Substitutions in an antibody Fv against Modifier of suppressor tRNAs

The starting design was an antibody Fv that sat on its target, Modifier of suppressor tRNAs (possibly a single domain of it), mainly through the heavy chain.

Target sequence: MYDVKRVIEICEEAYEKVEVVDMGNYTKIKTFYTKVCFFDEPCEMVCEYIVGVMESGIVVTRFKDKRMMVFKTIEEFSYWVGA

Starting design: VH: QVQLVQSGAEVKKPGSSVKVSCKASGGLHPRDAISWVRQAPGQGLEWMGWIKLDDGNTNYAQKFQGRVIITADESSNTAYMELNSLKSEDTAVYYCAKTRNNNLLLLLNPKAKLREIWGQGTMVTVSS VL: DIVLTQTPLSLPVSLGDQASISCRSSQSLLSKYGVSLLHWYLQKPGQSPKLLIYKVSNRASGVPDRFSGSGSGTDFTLKISRVEAEDLGVYFCSQNLLYRPRTFGAGTKLELK

Binder residues carry H: or L: for the heavy or light chain, numbered sequentially along each, and target residues have no prefix. All structures and binding outcomes here were computed, and none was tested by experiment.

CDR-H1 lay against Y15, Y33, C47 and the target's C-terminal helix around W80. In CDR-H2, H:D54 and H:D55 formed salt bridges with K35. CDR-H3 reached both the strand from T34 to V36 and the backbone at the C-terminus. The framework residue H:E74 paired with R62 and R67, and the light chain met D40 through L:Y99.

1. The first mutant carried H:E116N, at a CDR-H3 position with no lasting target contact. It was predicted to bind worse than the starting design, and could not be placed reliably on the target. Contacts did not explain this, although the glutamate may have helped support the loop.

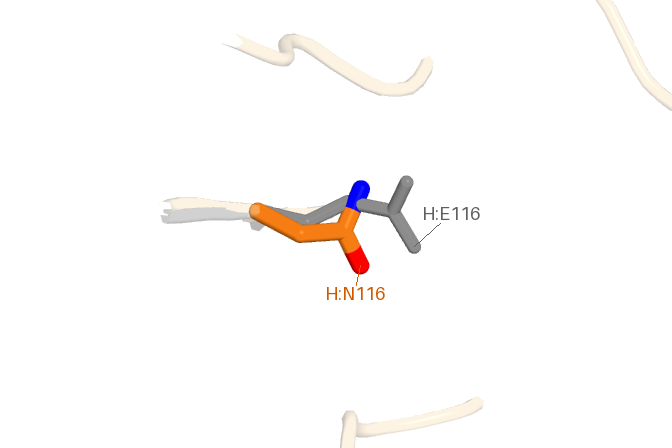
H:E116N overlaid on the earlier pose with no target residue near enough to draw, in the close-up colours of gray for old side chains, orange for new and blue for the target. Throughout, dashed lines are the polar contacts of just the one model drawn; only those that persist from model to model count as bonds in the text.

2. H:R31I replaced a CDR-H1 arginine that hydrogen-bonded to the backbone of A14, V81 and G82 and lay against Y15 and Y33. Predicted binding was reduced, and no dependable pose emerged. Isoleucine is shorter and has no side-chain hydrogen-bond donors, so it probably could not serve the backbone carbonyls around the helix end.

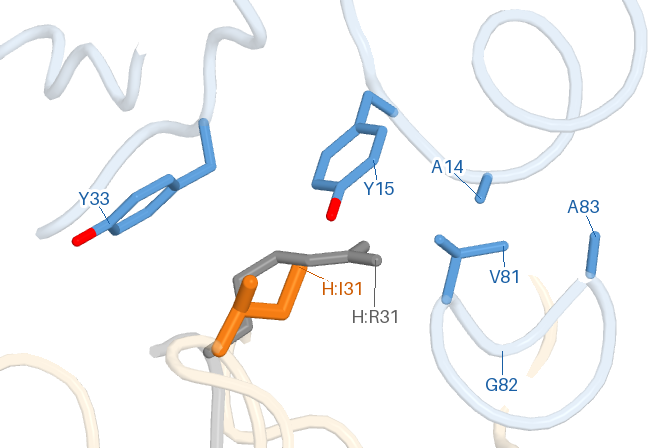
H:R31I beside target A14, Y15, Y33, V81 and G82.

3. H:R31V revisited that arginine, together with H:R100L in CDR-H3, where the old side chain hydrogen-bonded to the backbone of W80 and G82. The pair was predicted to be deleterious, and the complex was uncertain. Losing donors to the target's C-terminus was again a plausible cause, but the effect of H:R100L could not be separated.

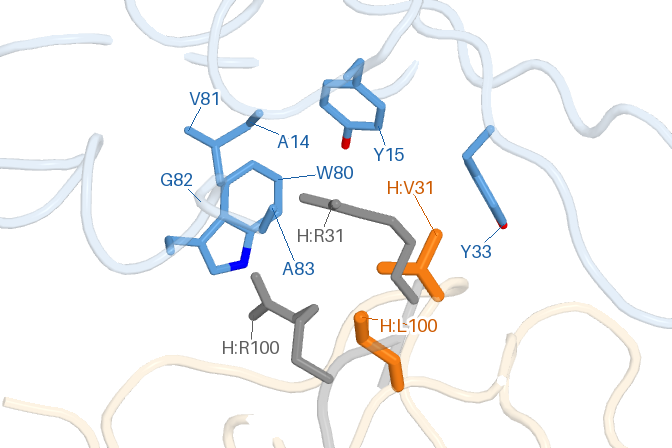
H:R31V and H:R100L overlaid on the earlier pose, with target Y15, Y33, W80 and G82.

4. H:N101V, H:N102W and H:L104S were combined in CDR-H3. H:N101 had only grazed A83, H:N102 hydrogen-bonded to the T34 backbone, and H:L104 rested on T34, K35, V36 and P42. This mutant was inferior by the score and lacked a reliable pose. Serine would cover less of the strand than leucine, and tryptophan might crowd it, but neither was tested alone.

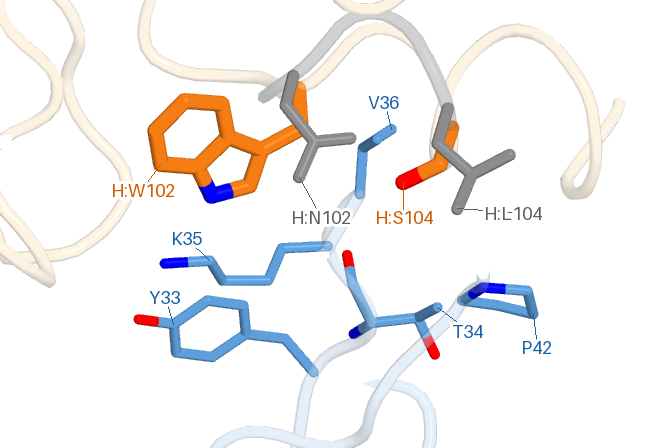
H:L104S and H:N102W overlaid on the earlier pose, with target T34, K35, V36 and P42.

5. H:L28F in CDR-H1 was paired with L:R102Q in CDR-L3. The leucine hydrogen-bonded to W80 through its backbone, and the arginine had no stable target contact. The mutant was predicted to bind better and became the current lead. H:F28 kept the backbone bond, and L:Q102 remained off the target. Elsewhere H:D54 met M45, H:N77 hydrogen-bonded to R67, and L:K32 packed on D40 as L:Y99 left it. The benefit may have come from a small resettling of the loops, driven by either substitution.

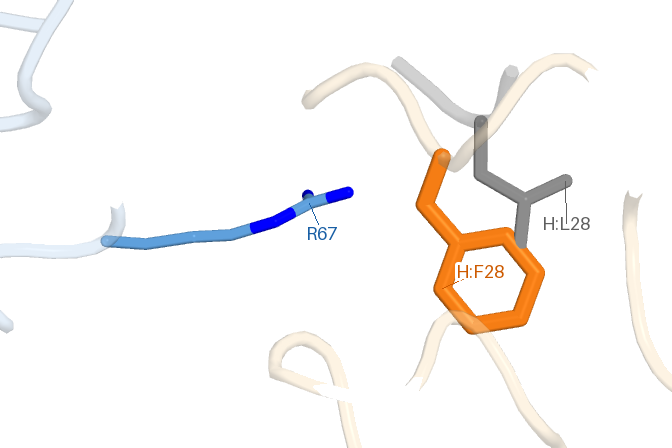
H:L28F beside target R67.

6. H:P30N changed the CDR-H1 proline that rested on C47. Predicted binding was sharply reduced relative to the current lead, and the pose shifted. The asparagine hydrogen-bonded to E48 and Y49, and H:R31 gained a salt bridge with E48. However, H:R31 lost its bond to V81, and H:D54 lost its packing and salt bridge with K35. Proline's rigidity probably held the loop in register, and the new polar contacts did not compensate.

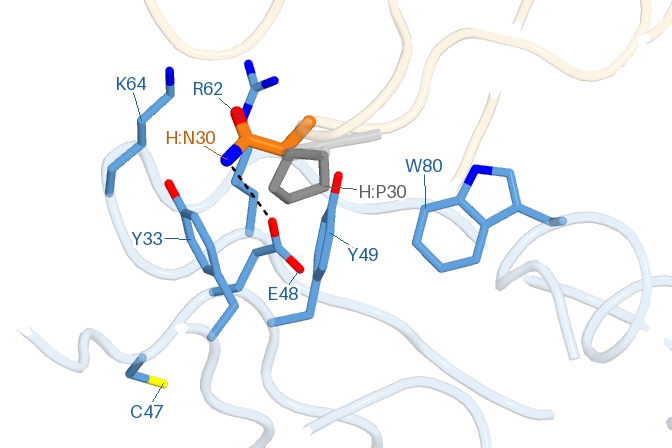
H:P30N with target C47, E48, Y49 and W80.

7. H:H29F replaced the neighbouring histidine, which hydrogen-bonded to Y15 and packed on W80. The substitution was predicted to be strongly deleterious, leaving no trustworthy pose. Phenylalanine keeps a flat ring but lacks the nitrogens, which suggested that this site needed a compact ring able to hydrogen-bond.

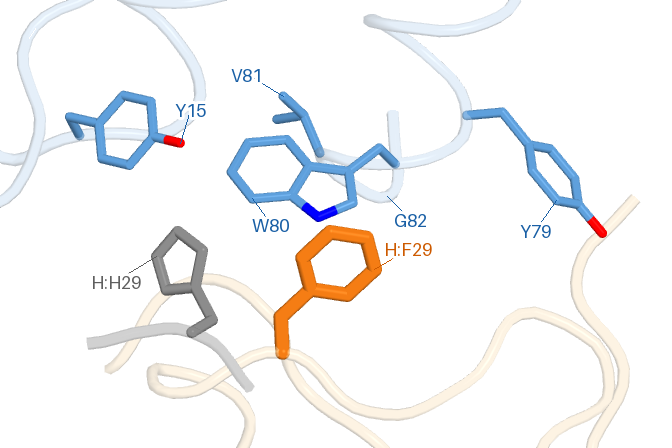
H:H29F with target Y15, Y79, W80 and V81.

8. L:Y33R altered a CDR-L1 tyrosine that, in the current lead, lay on V36 and hydrogen-bonded to the D40 backbone. The mutant was predicted to bind much worse, and its placement was uncertain. A positive charge near D40 and E41 might look attractive, but a flexible arginine may have been unable to reproduce the tyrosine's fit in this lead.

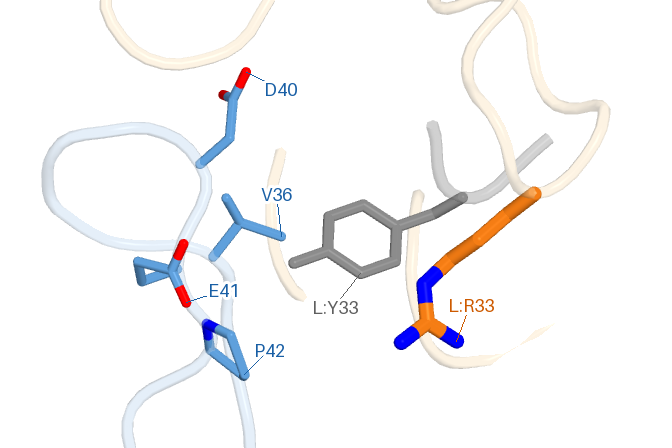
L:Y33R overlaid on the earlier pose, with target V36, D40, E41 and P42.

9. L:Y33D changed the same tyrosine, alongside L:L98F, whose leucine also touched V36, and H:A112Y, at a CDR-H3 position with no persistent contact. The combination was far inferior by the score, with no dependable complex. Losing the tyrosine may have been enough, as in mutant 8, so little could be concluded about the other two substitutions.

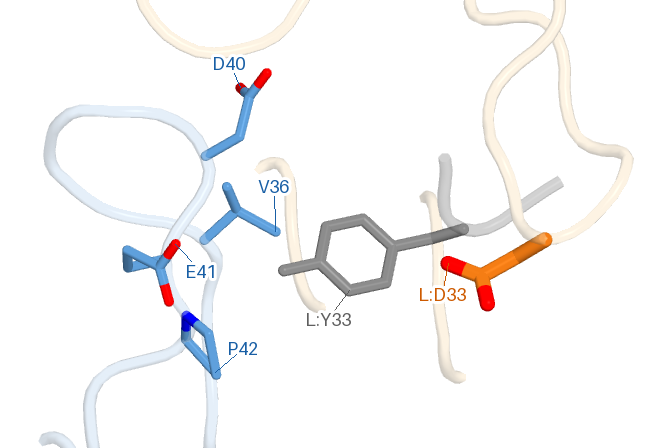
L:Y33D overlaid on the earlier pose, with target V36, D40, E41 and P42.

10. H:F28I, H:H29F and H:K111N came together. H:F28 made the backbone bond to W80, H:H29 engaged Y15 and W80, and H:K111 in CDR-H3 had no regular contact. Predicted binding fell steeply, and the pose was unresolved. H:H29F alone had done the same, so it could account for the result without either companion.

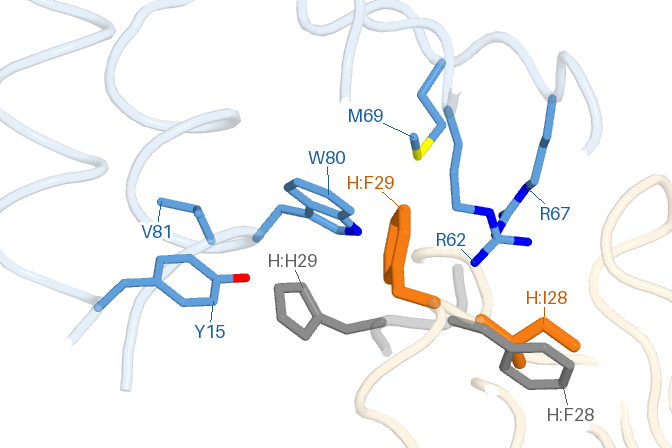
H:H29F and H:F28I overlaid on the earlier pose, with target Y15, R67, M69 and W80.

11. L:Y33F removed only the hydroxyl from the tyrosine that contacted V36 and the D40 backbone. This was predicted to be strongly deleterious, and no reliable pose was found. Since the ring remained, the hydrogen bond to D40 appeared to matter, at least in this lead.

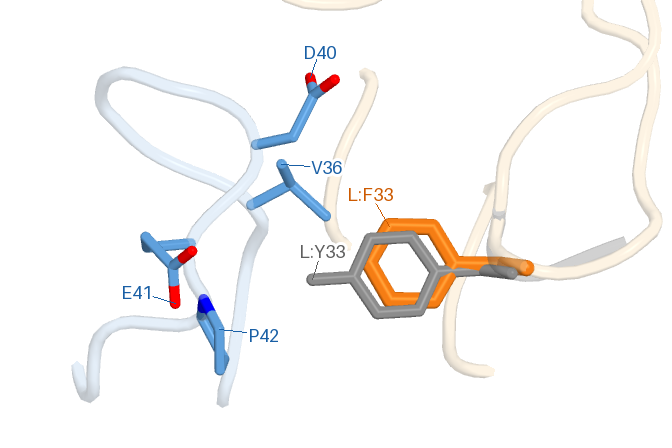
L:Y33F overlaid on the earlier pose, with target V36, D40, E41 and P42.

12. H:N57Q added a methylene to a CDR-H2 asparagine that just brushed F38. The mutant was predicted to bind much worse and could not be positioned with confidence. So light a contact did not explain the loss. The shorter amide may have helped shape the loop carrying H:D54 and H:D55.

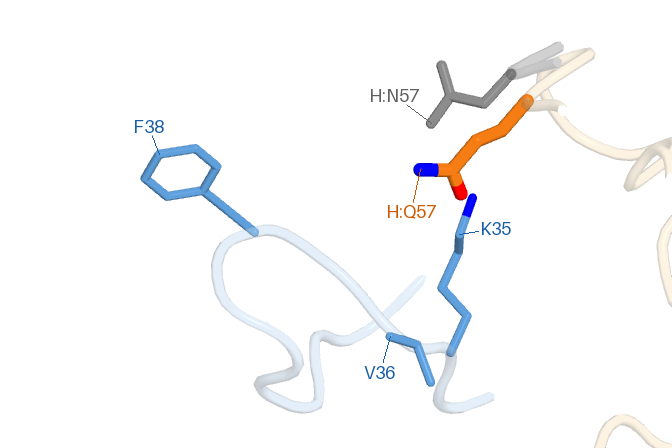
H:N57Q with target K35, V36 and F38.

13. H:G27S added a small side chain at a CDR-H1 position that had no lasting target contact. Predicted binding was improved, and this mutant became the current lead. The serine packed on M69. It probably filled a little free space, and may also have made the loop less flexible than glycine did.

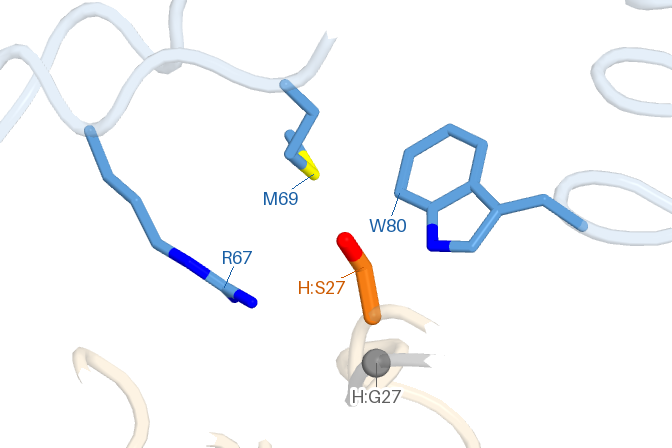
H:G27S with target R67, M69 and W80.

14. H:F28I was combined with H:L53I and H:N57K in CDR-H2. Of the old residues, only H:F28 held a steady contact, its backbone bond to W80. The mutant was far inferior to the current lead by the score, and its pose was uncertain. Branching next to the backbone may have distorted either loop, and position 57 had already proved sensitive, but no single cause could be assigned.

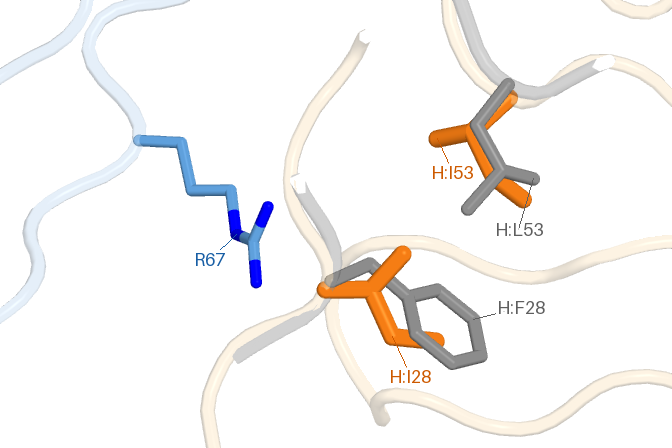
H:F28I and H:L53I overlaid on the earlier pose, with target R67.

15. H:N103D in CDR-H3 was joined by L:L98F and L:Y99N in CDR-L3. H:N103 had skimmed E16, Y33 and T34, L:L98 lay on V36, and L:Y99 lay on C37 and F38. The mutant was predicted to bind better and took over as the current lead. H:D103 packed on Y33 and L:F98 stayed on V36, while L:N99 only brushed V36, C37 and D40. H:D54 left M45, H:E74 lost its salt bridge with R67, and H:R115 lost its bond to G82. A closer fit along the strand may have outweighed these losses, though the credit belonged to the set.

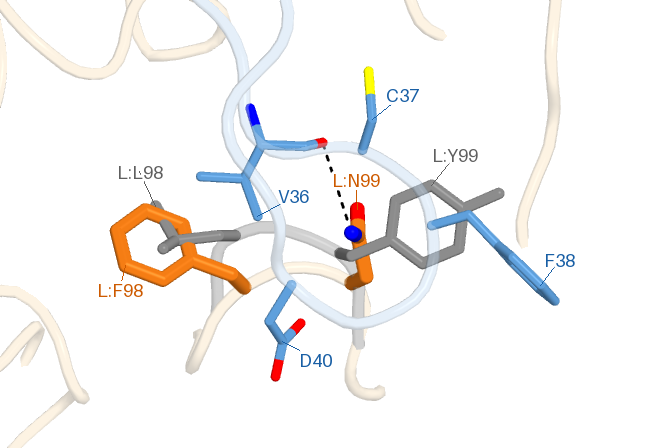
L:Y99N and L:L98F with target V36, C37, F38 and D40.

16. L:Y33E returned to the tyrosine, which still contacted V36 and the D40 backbone. Predicted binding was essentially unchanged, and the current lead was kept. The glutamate made no stable contact, and L:K32 lost its hold on D40 and E41. Meanwhile H:E74 regained its salt bridge with R67, and L:N99 packed on V36. Those gains may have compensated, or this lead may have depended less on CDR-L1 than the one behind mutants 8, 9 and 11. Glutamate was never tried in that earlier background.

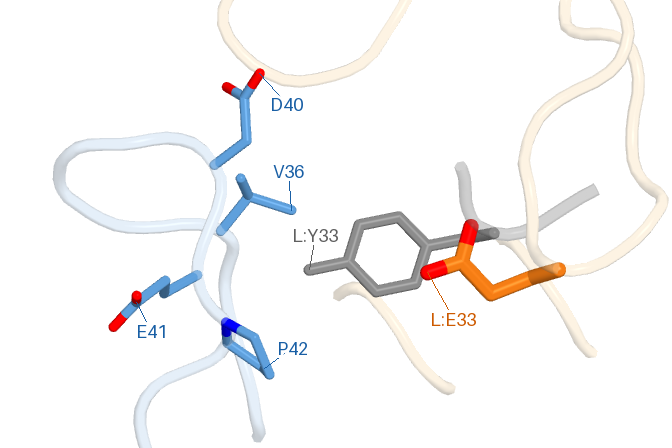
L:Y33E with target V36, D40, E41 and P42.

17. H:D103L replaced the aspartate that packed on Y33. It was predicted to be strongly deleterious. The leucine packed on V36 instead, and H:R115 regained its bond to G82. However, H:L104 lost its backbone-to-backbone hydrogen bond with T34, H:L105 left E16, and L:Y33 lost its bond to D40. The nonpolar side chain probably drew CDR-H3 out of alignment with the strand, which a small polar residue had allowed.

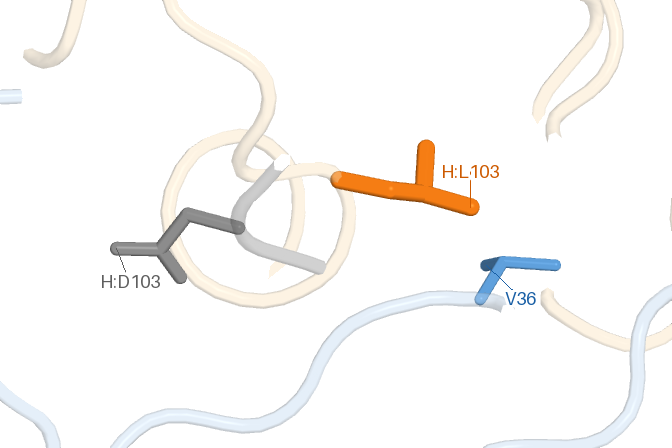
H:D103L and target V36, with the old binder overlaid on the new pose.

Mutant 15 was the best design overall. It carried H:G27S, H:L28F, H:N103D, L:L98F, L:Y99N and L:R102Q, and was predicted to bind far better than the starting design, with a confidently modelled interface.

Final design: VH: QVQLVQSGAEVKKPGSSVKVSCKASGSFHPRDAISWVRQAPGQGLEWMGWIKLDDGNTNYAQKFQGRVIITADESSNTAYMELNSLKSEDTAVYYCAKTRNNDLLLLLNPKAKLREIWGQGTMVTVSS VL: DIVLTQTPLSLPVSLGDQASISCRSSQSLLSKYGVSLLHWYLQKPGQSPKLLIYKVSNRASGVPDRFSGSGSGTDFTLKISRVEAEDLGVYFCSQNLFNRPQTFGAGTKLELK

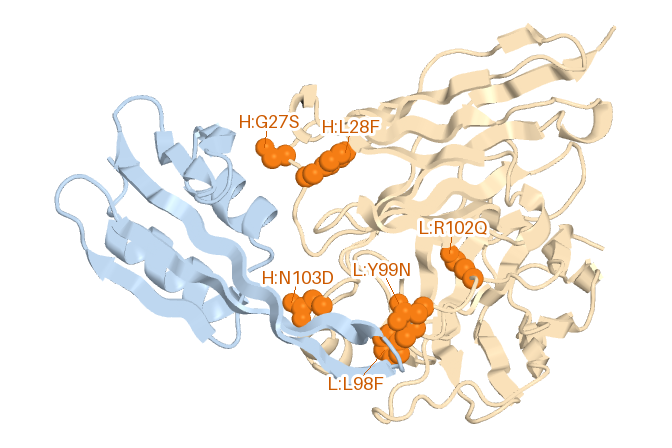
The whole final complex, with the target pale blue, the binder pale orange and side chains that differ from the start as orange spheres.

Around Y15 and the target's C-terminal helix, the predictions favored hydrogen-bonding side chains: histidine at H:29 and arginine at H:31, with H:R100 and H:R115 also reaching the backbone. They favored proline at H:30 against C47 and serine at H:27 against M69. H:F28 belonged to an improved pair but was never isolated.

Along the strand from Y33 to V36, the preferred models had a small polar residue at H:103, leucine at H:104 pairing its backbone with T34, and phenylalanine at L:98 on V36. Acidic residues at H:54 and H:55 met K35, and H:E74 met R62. Basic L:K32 and L:R100 faced the acidic patch at D40 and E41, although none of these charged positions was varied. Tyrosine was the safest choice at L:33, even though the final design tolerated glutamate.

The predictions argued against nonpolar replacements at H:29, H:31 and H:103, against giving up H:P30, and against changing H:N57 or H:E116 merely because they made little contact. A new contact was not worth having when it came at the cost of the existing bonds to T34, K35 or the helix end.